User: The target is a TRCF-like domain protein.

Target sequence: MIDRFGEYPDVVAFLLEIGLIKFYLDQVFVQLIERKQQSVVVRFEKISQRFFLTQDYFEALSVTDLQARISENKGLIEVIFNVKNKKDYKILEELLQFSEKLVEIKNQKKDC

Starting binder: SAIDEIFEALLPVFRLFGGEAYEEFLRFRERYKSTKDEEEQREILRELFKALKIFAEEFIREIFFGLSRNQ

Co-folded model of the target and the binder:
């Protein structure tokens, strides 16, 4: 491997981004994320409904550059992103923005 | 050092995901700290950065899938 520090910061930065996504997702009660052929499904735990109204999910979606819809599966809220023709790094960037915005919304309600 | 900073910055990420990747990361850290031989340190770092790419792929799959399917 290369003895230049500039060569490996990319994987380090990528891991830090992955860590941030996990950190934020854990705070907004995500039960699972499932990648399908052309979609990514984010399913929330039931407790998320104590903190978020439907409009909060739409507000968080508004900061993303992906089309998405909100659905219900057996009483749980699912946000379903259309990721057709999107590379993994783009999907991760949008998930980070989405989850970070949800954390921000949750914290604003807690501080009021 | 820059290398120590990398270990410090990534430790919380590996702790979040846990499991074998976390244990392997800790072993890399210990191996690196246990030697003063520059050639040995350089070899450990080479192995580490190769492993970091693999760990990143595993962590992405954990985020997107939640439960492993057979590879």
């Amino acid at each position: 491997m290369i003895d230049r520090f500039g060569e490996y910061p990319d994987v380090v930065a990528f891991l830090l981004e992955i860590g941030l996504i996990k950190f934020y997702l854990d705070q907004v009660f995500v039960q699972l994320i499932e990648r399908k052929q052309q979609s990514v499904v984010v399913r929330f735990e039931k407790i998320s409904q104590r903190f978020f109204l439907t409009q909060d999910y739409f507000e968080a979606l508004s900061v993303t550059d992906l089309q998405a819809r909100i659905s219900e599966n057996k009483g749980l809220i699912e946000v379903i992103f259309n990721v057709k023709n999107k590379k993994d790094y783009k999907i991760l960037e949008e998930l980070l923005q989405f989850s970070e915005k949800l954390v921000e919304i949750k914290n604003q309600k807690k501080d009021c | 050092s820059a290398i120590d900073e990398i270990f410090e910055a990534l430790l919380p990420v590996f702790r979040l995901f846990g499991g074998e990747a976390y244990e392997e990361f800790l072993r890399f850290r210990e191996r690196y700290k246990s030697t003063k031989d520059e050639e040995e340190q350089r070899e450990i770092l080479r192995e580490l950065f190769k492993a970091l790419k693999i760990f990143a792929e595993e962590f992405i799959r954990e985020i997107f899938f939640g439960l492993s399917r057979n590879q």

Model: Every structure and effect on binding described here comes from computation rather than experiment.

User: Binder Gly66, in a loop, only grazes target Ile33. Any binding benefit from Gly66 to Asp?

Model: No predicted benefit, no harm. Asp66 finds no steady partner, which probably explains the tie. The starting design remains the incumbent.

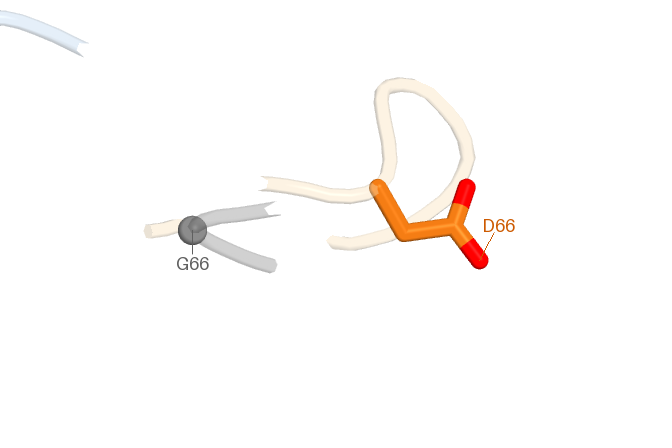
Gly66 to Asp, old side chain gray and new orange, with no target residue (otherwise blue) near enough to draw. Only one of the repeated predictions is pictured each time, with dashes for its possible hydrogen bonds; the description keeps to bonds found in a majority of the models.

User: In binder helix 1, Leu10 rests on target Val12, Leu15 and Leu16, and Val13 on target Leu16 and Gly19. Say we make Leu10 to Tyr and Val13 to Leu. Gain, loss, or no real change?

Model: A large predicted loss, with no reliable binding pose. Both side chains grow and may crowd the target helix, though their effects can't be separated.

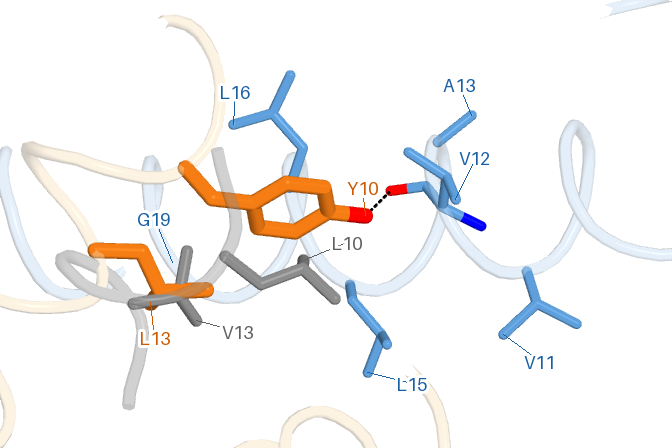
Leu10 to Tyr and Val13 to Leu, with target Val12, Leu15, Leu16 and Gly19.

User: Binder Leu16 touches target Lys22 and Phe23, while Phe65 shares a backbone hydrogen bond with target Ile33. Is Leu16 to Arg plus Phe65 to Met an improvement?

Model: No, it's predicted to be a big step backward, leaving the binder's placement uncertain. Arginine might repel target Lys22, but the methionine could also contribute.

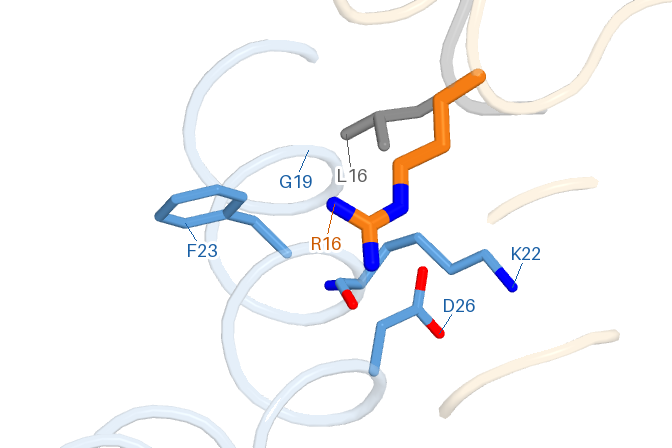
Leu16 to Arg, with target Lys22, Phe23 and Asp26.

User: Binder Ala2 has no steady contact, and Leu52, in helix 3, meets target Val11 and Leu15. Do Ala2 to Ser and Leu52 to Ala weaken or strengthen the association?

Model: They weaken it sharply in the prediction, and no dependable pose emerges. Lost hydrophobic packing at position 52 is the likelier cause, though it isn't isolated.

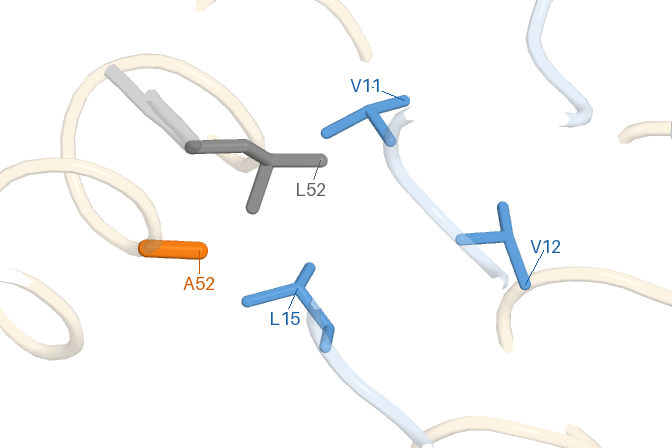
Leu52 to Ala, with target Val11, Val12 and Leu15.

User: Binder Ala56 sits against target Phe14 and Leu15, and Val13 against target Leu16 and Gly19. Any benefit from Val13 to Ser with Ala56 to Ile?

Model: None. The pair is a severe predicted liability, without a trustworthy pose. Serine gives up nonpolar surface and isoleucine may not fit; either could be responsible.

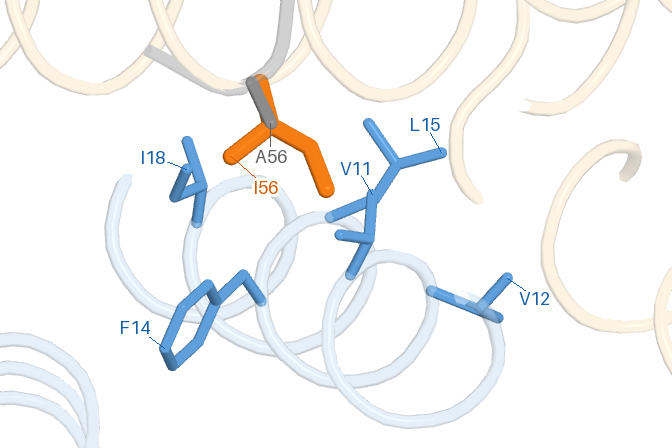
Ala56 to Ile, with target Phe14, Leu15 and Ile18.

User: Binder Leu52 covers target Val11 and Leu15, and Lys53 brushes that valine. Say we introduce Leu52 to Tyr and Lys53 to Trp. Gain, loss, or no real change?

Model: A heavy computed loss. The binder can't be placed with confidence, perhaps because two bulky rings hold the helices apart.

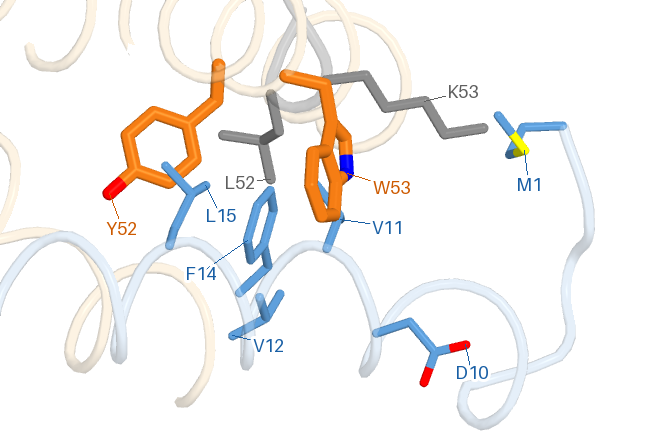
Leu52 to Tyr and Lys53 to Trp, with target Asp10, Val11, Phe14 and Leu15.

User: Binder Leu67, in the loop after helix 3, has no lasting contact. Is Leu67 to Tyr an improvement over the incumbent?

Model: Yes, a predicted improvement, and it becomes the incumbent. Tyr67 lies against target Leu25, Val30 and Ile33, and hydrogen-bonds to Asp26 and to the backbones of Leu25 and Asp26. A ring tipped with a hydroxyl seems to suit this greasy patch with a polar rim.

Binder Ser68 also gains a hydrogen bond to target Lys22, and binder Arg69 meets target Asp26. Binder Phe65 trades its bond to target Ile33 for packing against Arg35, while binder Phe64 leaves target Leu95.

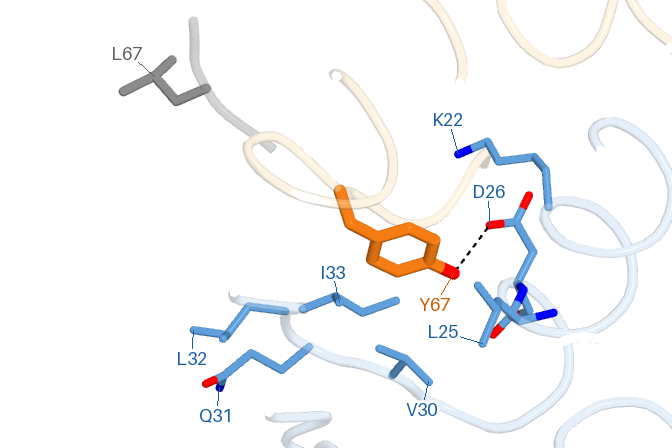
Leu67 to Tyr, with target Leu25, Asp26, Val30 and Ile33.

User: Binder Leu10 touches target Val12, Leu15 and Leu16, and Phe65 now leans on target Arg35. Do Leu10 to Ile and Phe65 to Leu weaken or strengthen binding?

Model: They're expected to weaken it greatly. Ile10 misses target Val12, and Leu65 has no steady contact. Although binder Phe64 picks up target Ile33, the loop loses links to target Lys22, Leu25 and Asp26. Shape may matter at either position, since both stay hydrophobic.

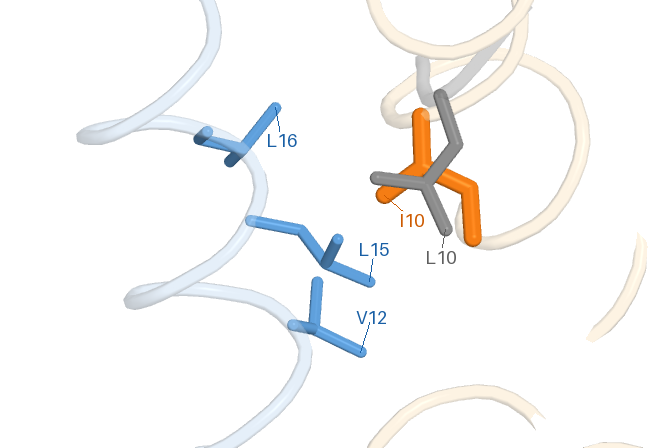
Leu10 to Ile, with target Val12, Leu15 and Leu16.

User: In helix 3, binder Phe49 contacts target Tyr8, Val11 and Val12, and Phe59 contacts target Leu15. Any benefit from Phe49 to Leu with Phe59 to Leu?

Model: Yes, a predicted benefit, and both carry forward. Leu49 meets target Glu7, Tyr8 and Val11, with a backbone hydrogen bond to Tyr8. Leu59 shifts to target Ile18, and binder Arg69 gains a salt bridge with target Glu45. Smaller side chains may seat the helix better, but neither mutation earns the credit alone.

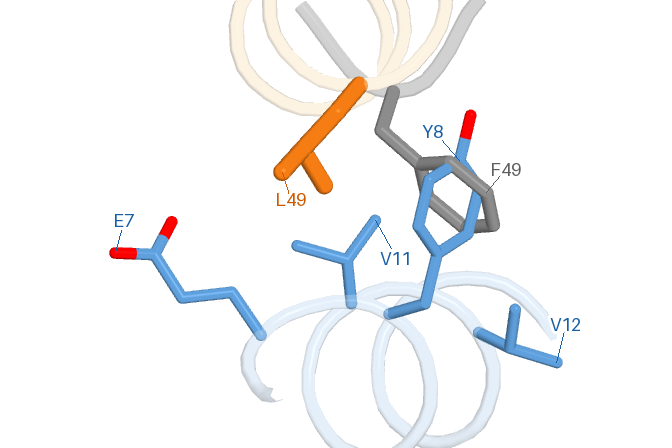
Phe49 to Leu, with target Glu7, Tyr8, Val11 and Val12.

User: Binder Leu16 lies on target Lys22 and Phe23, and Ile60 on target Phe14, Ile18 and Leu92. Say we make Leu16 to Ala and Ile60 to Thr. Gain, loss, or no real change?

Model: A predicted gain, so both join the incumbent. Ala16 hardly reaches target Lys22, Thr60 keeps only target Leu92, and binder Val13 loses a contact with target Leu15. These thinner contacts don't explain the gain.

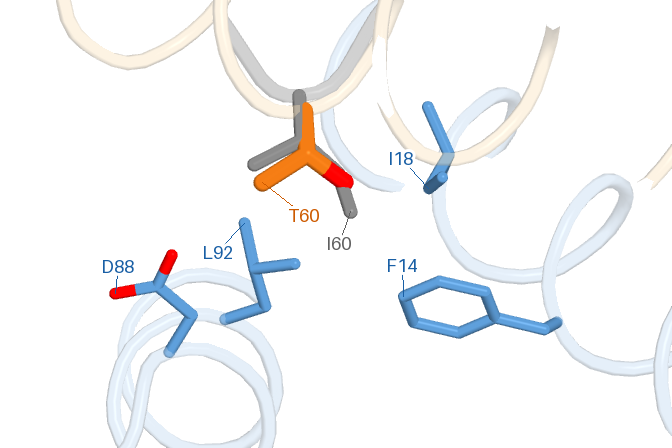
Ile60 to Thr, with target Phe14, Ile18, Asp88 and Leu92.

User: Binder Tyr67 hydrogen-bonds to target Leu25 and Asp26 and also touches Val30 and Ile33. Is Tyr67 to Trp an improvement?

Model: No, it's a modelled step backward. Trp67 covers the same patch and bonds to target Val30's backbone, and binder Ile63 reaches target Ile18. However, tyrosine's hydrogen bonds vanish, as do links from binder Ser68 and Arg69 to target Lys22, Asp26 and Glu45. The hydroxyl probably helps organize the loop.

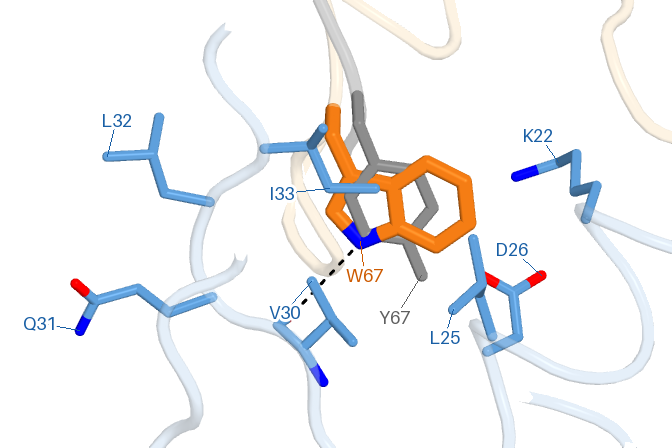
Tyr67 to Trp, with target Lys22, Leu25, Asp26, Val30 and Ile33.

User: Binder Ala2 makes no stable contact. Does Ala2 to Val weaken or strengthen the association?

Model: It does neither, by prediction. Val2 also stays clear of the target, presumably too far out to matter. The incumbent stands.

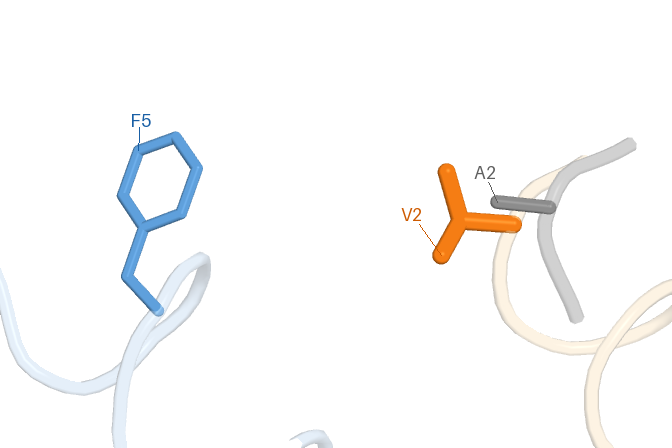
Ala2 to Val, with target Phe5.

User: Binder Val13 meets target Leu16 and Gly19, and Tyr67 holds the patch around target Leu25. Any benefit from Val13 to Lys with Tyr67 to Leu?

Model: None. It's a major predicted liability, with no convincing pose. Returning to leucine forfeits tyrosine's hydrogen bonds, and lysine may add the cost of burying a charge.

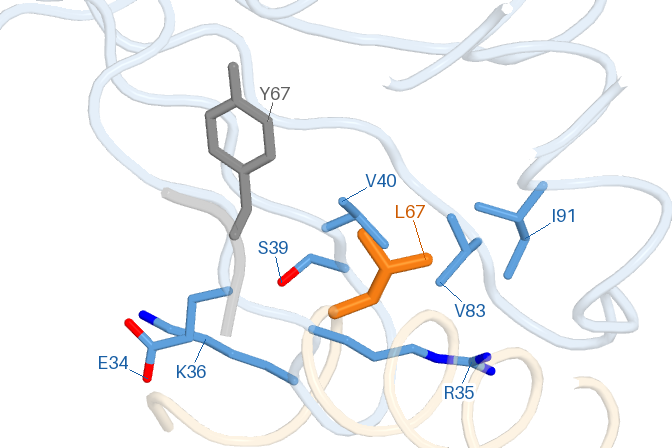
Tyr67 to Leu, overlaid on the incumbent's pose, with target Glu34, Arg35 and Val40.

User: Binder Phe64 sits among target Arg35, Asp88, Ile91 and Leu92, bonding backbone to backbone with Arg35; binder Ala2 has no steady partner. Say we combine Ala2 to Val and Phe64 to Pro. Gain, loss, or no real change?

Model: A steep predicted loss, and the pose becomes uncertain. Ala2 to Val was neutral alone, which implicates proline: it lacks both the aromatic ring and a backbone hydrogen-bond donor.

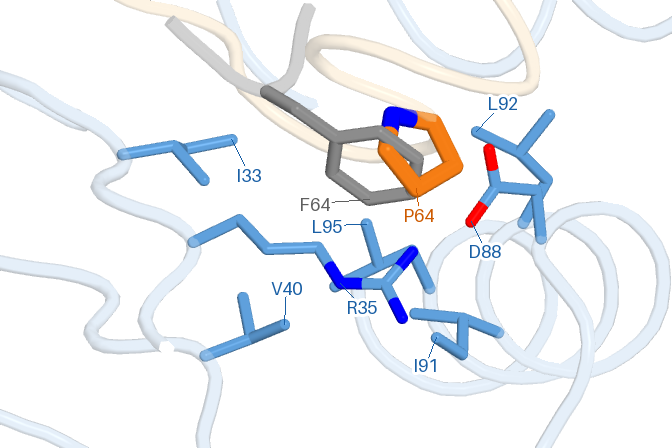
Phe64 to Pro, with target Arg35, Asp88, Ile91 and Leu92.

User: At that same site, between target Arg35, Asp88, Ile91 and Leu92, is Phe64 to Glu an improvement?

Model: No, it's computed to be far worse, with no reliable placement. Despite nearby target Arg35, this largely hydrophobic pocket probably disfavors a carboxylate.

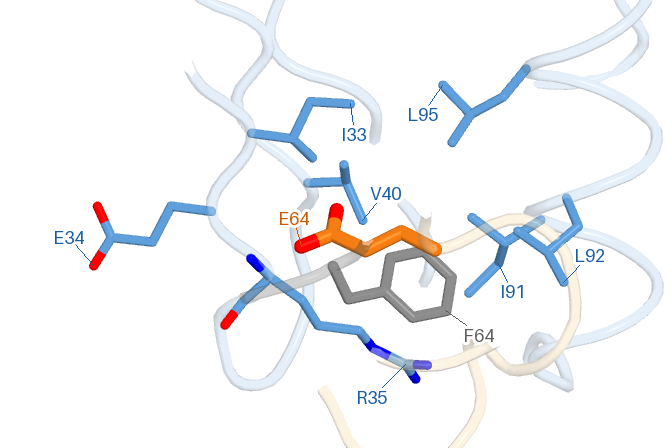
Phe64 to Glu, with target Ile33, Arg35, Ile91 and Leu92.

User: Does Phe64 to Trp, replacing the same ring in that pocket, weaken or strengthen binding?

Model: It weakens predicted binding, though less drastically. Trp64 keeps the backbone bond and additionally reaches target Ile33, Val40 and Leu95, while binder Leu49 regains its bond to target Tyr8. But binder Ile6, Leu59 and Thr60 lose target Tyr8, Ile18 and Leu92, respectively. The larger ring may lever other parts of the binder away.

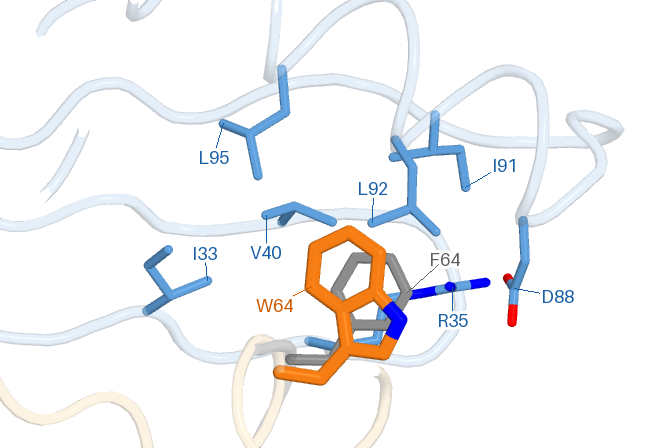
Phe64 to Trp, with target Ile33, Arg35, Val40, Ile91, Leu92 and Leu95.

User: Binder Tyr67 engages target Leu25, Asp26, Val30 and Ile33. Any benefit from Tyr67 to Thr?

Model: None. It's a serious predicted liability. Thr67 merely skims target Gln31, and although binder Ile63 gains target Ile18, the loop loses contacts with target Lys22, Asp26 and Phe29. A hydroxyl apparently needs the ring's reach and packing to help here.

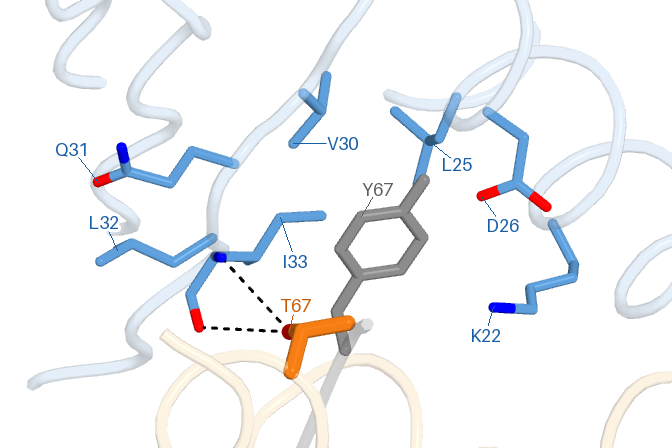
Tyr67 to Thr, with target Leu25, Asp26, Val30 and Gln31.

User: Binder Leu45, in helix 3, scarcely reaches target Tyr8. Say we make Leu45 to Val. Gain, loss, or no real change?

Model: No real change is predicted, so the incumbent stays. Val45 does settle against target Tyr8, but this peripheral contact seems to add little.

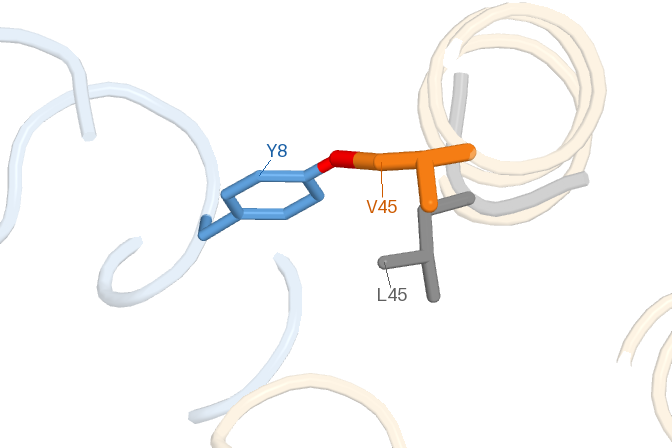
Leu45 to Val, with target Tyr8.

User: Which design comes out best overall?

Model: The one carrying Leu16 to Ala, Phe49 to Leu, Phe59 to Leu, Ile60 to Thr and Leu67 to Tyr. Its predicted binding is far better than the starting design's, and its interface is confidently modelled.

Final binder: SAIDEIFEALLPVFRAFGGEAYEEFLRFRERYKSTKDEEEQREILRELLKALKIFAEELTREIFFGYSRNQ

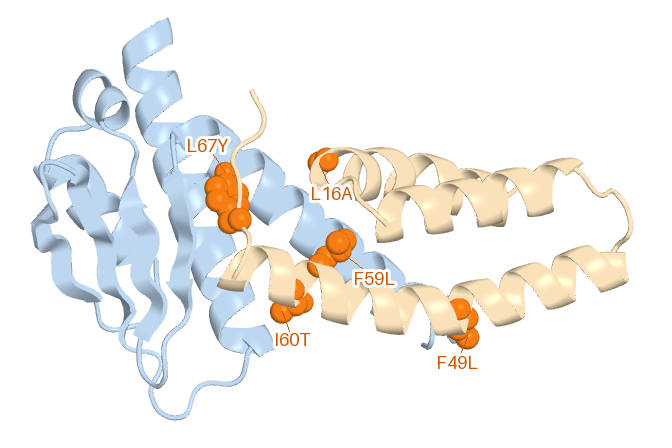
The final complex, target pale blue and binder pale orange, with side chains that differ from the start as orange spheres.

User: What does this target want from a binder?

Model: The predictions favor a closely fitted hydrophobic face along the target helix from Tyr8 to Lys22. Binder Leu10, Val13, Leu52 and Ala56 form its center, flanked by Ile6, Phe14 and Phe17. Changing size, shape or polarity at those central positions always fares badly, though each such change comes with a second mutation. Smaller residues are favored at binder positions 49 and 59 together, and at 16 and 60 together.

The clearest preferences are two aromatic anchors. Binder Phe64 fills the pocket by target Arg35, Ile91 and Leu92; avoid glutamate, proline and the bulkier tryptophan there. Binder Tyr67 combines ring packing with hydrogen bonds around target Leu25 and Asp26, and appears to position Ser68 and Arg69 for further polar contacts. Leucine, threonine and tryptophan all fall short, so the predictions favor keeping both the ring and its hydroxyl.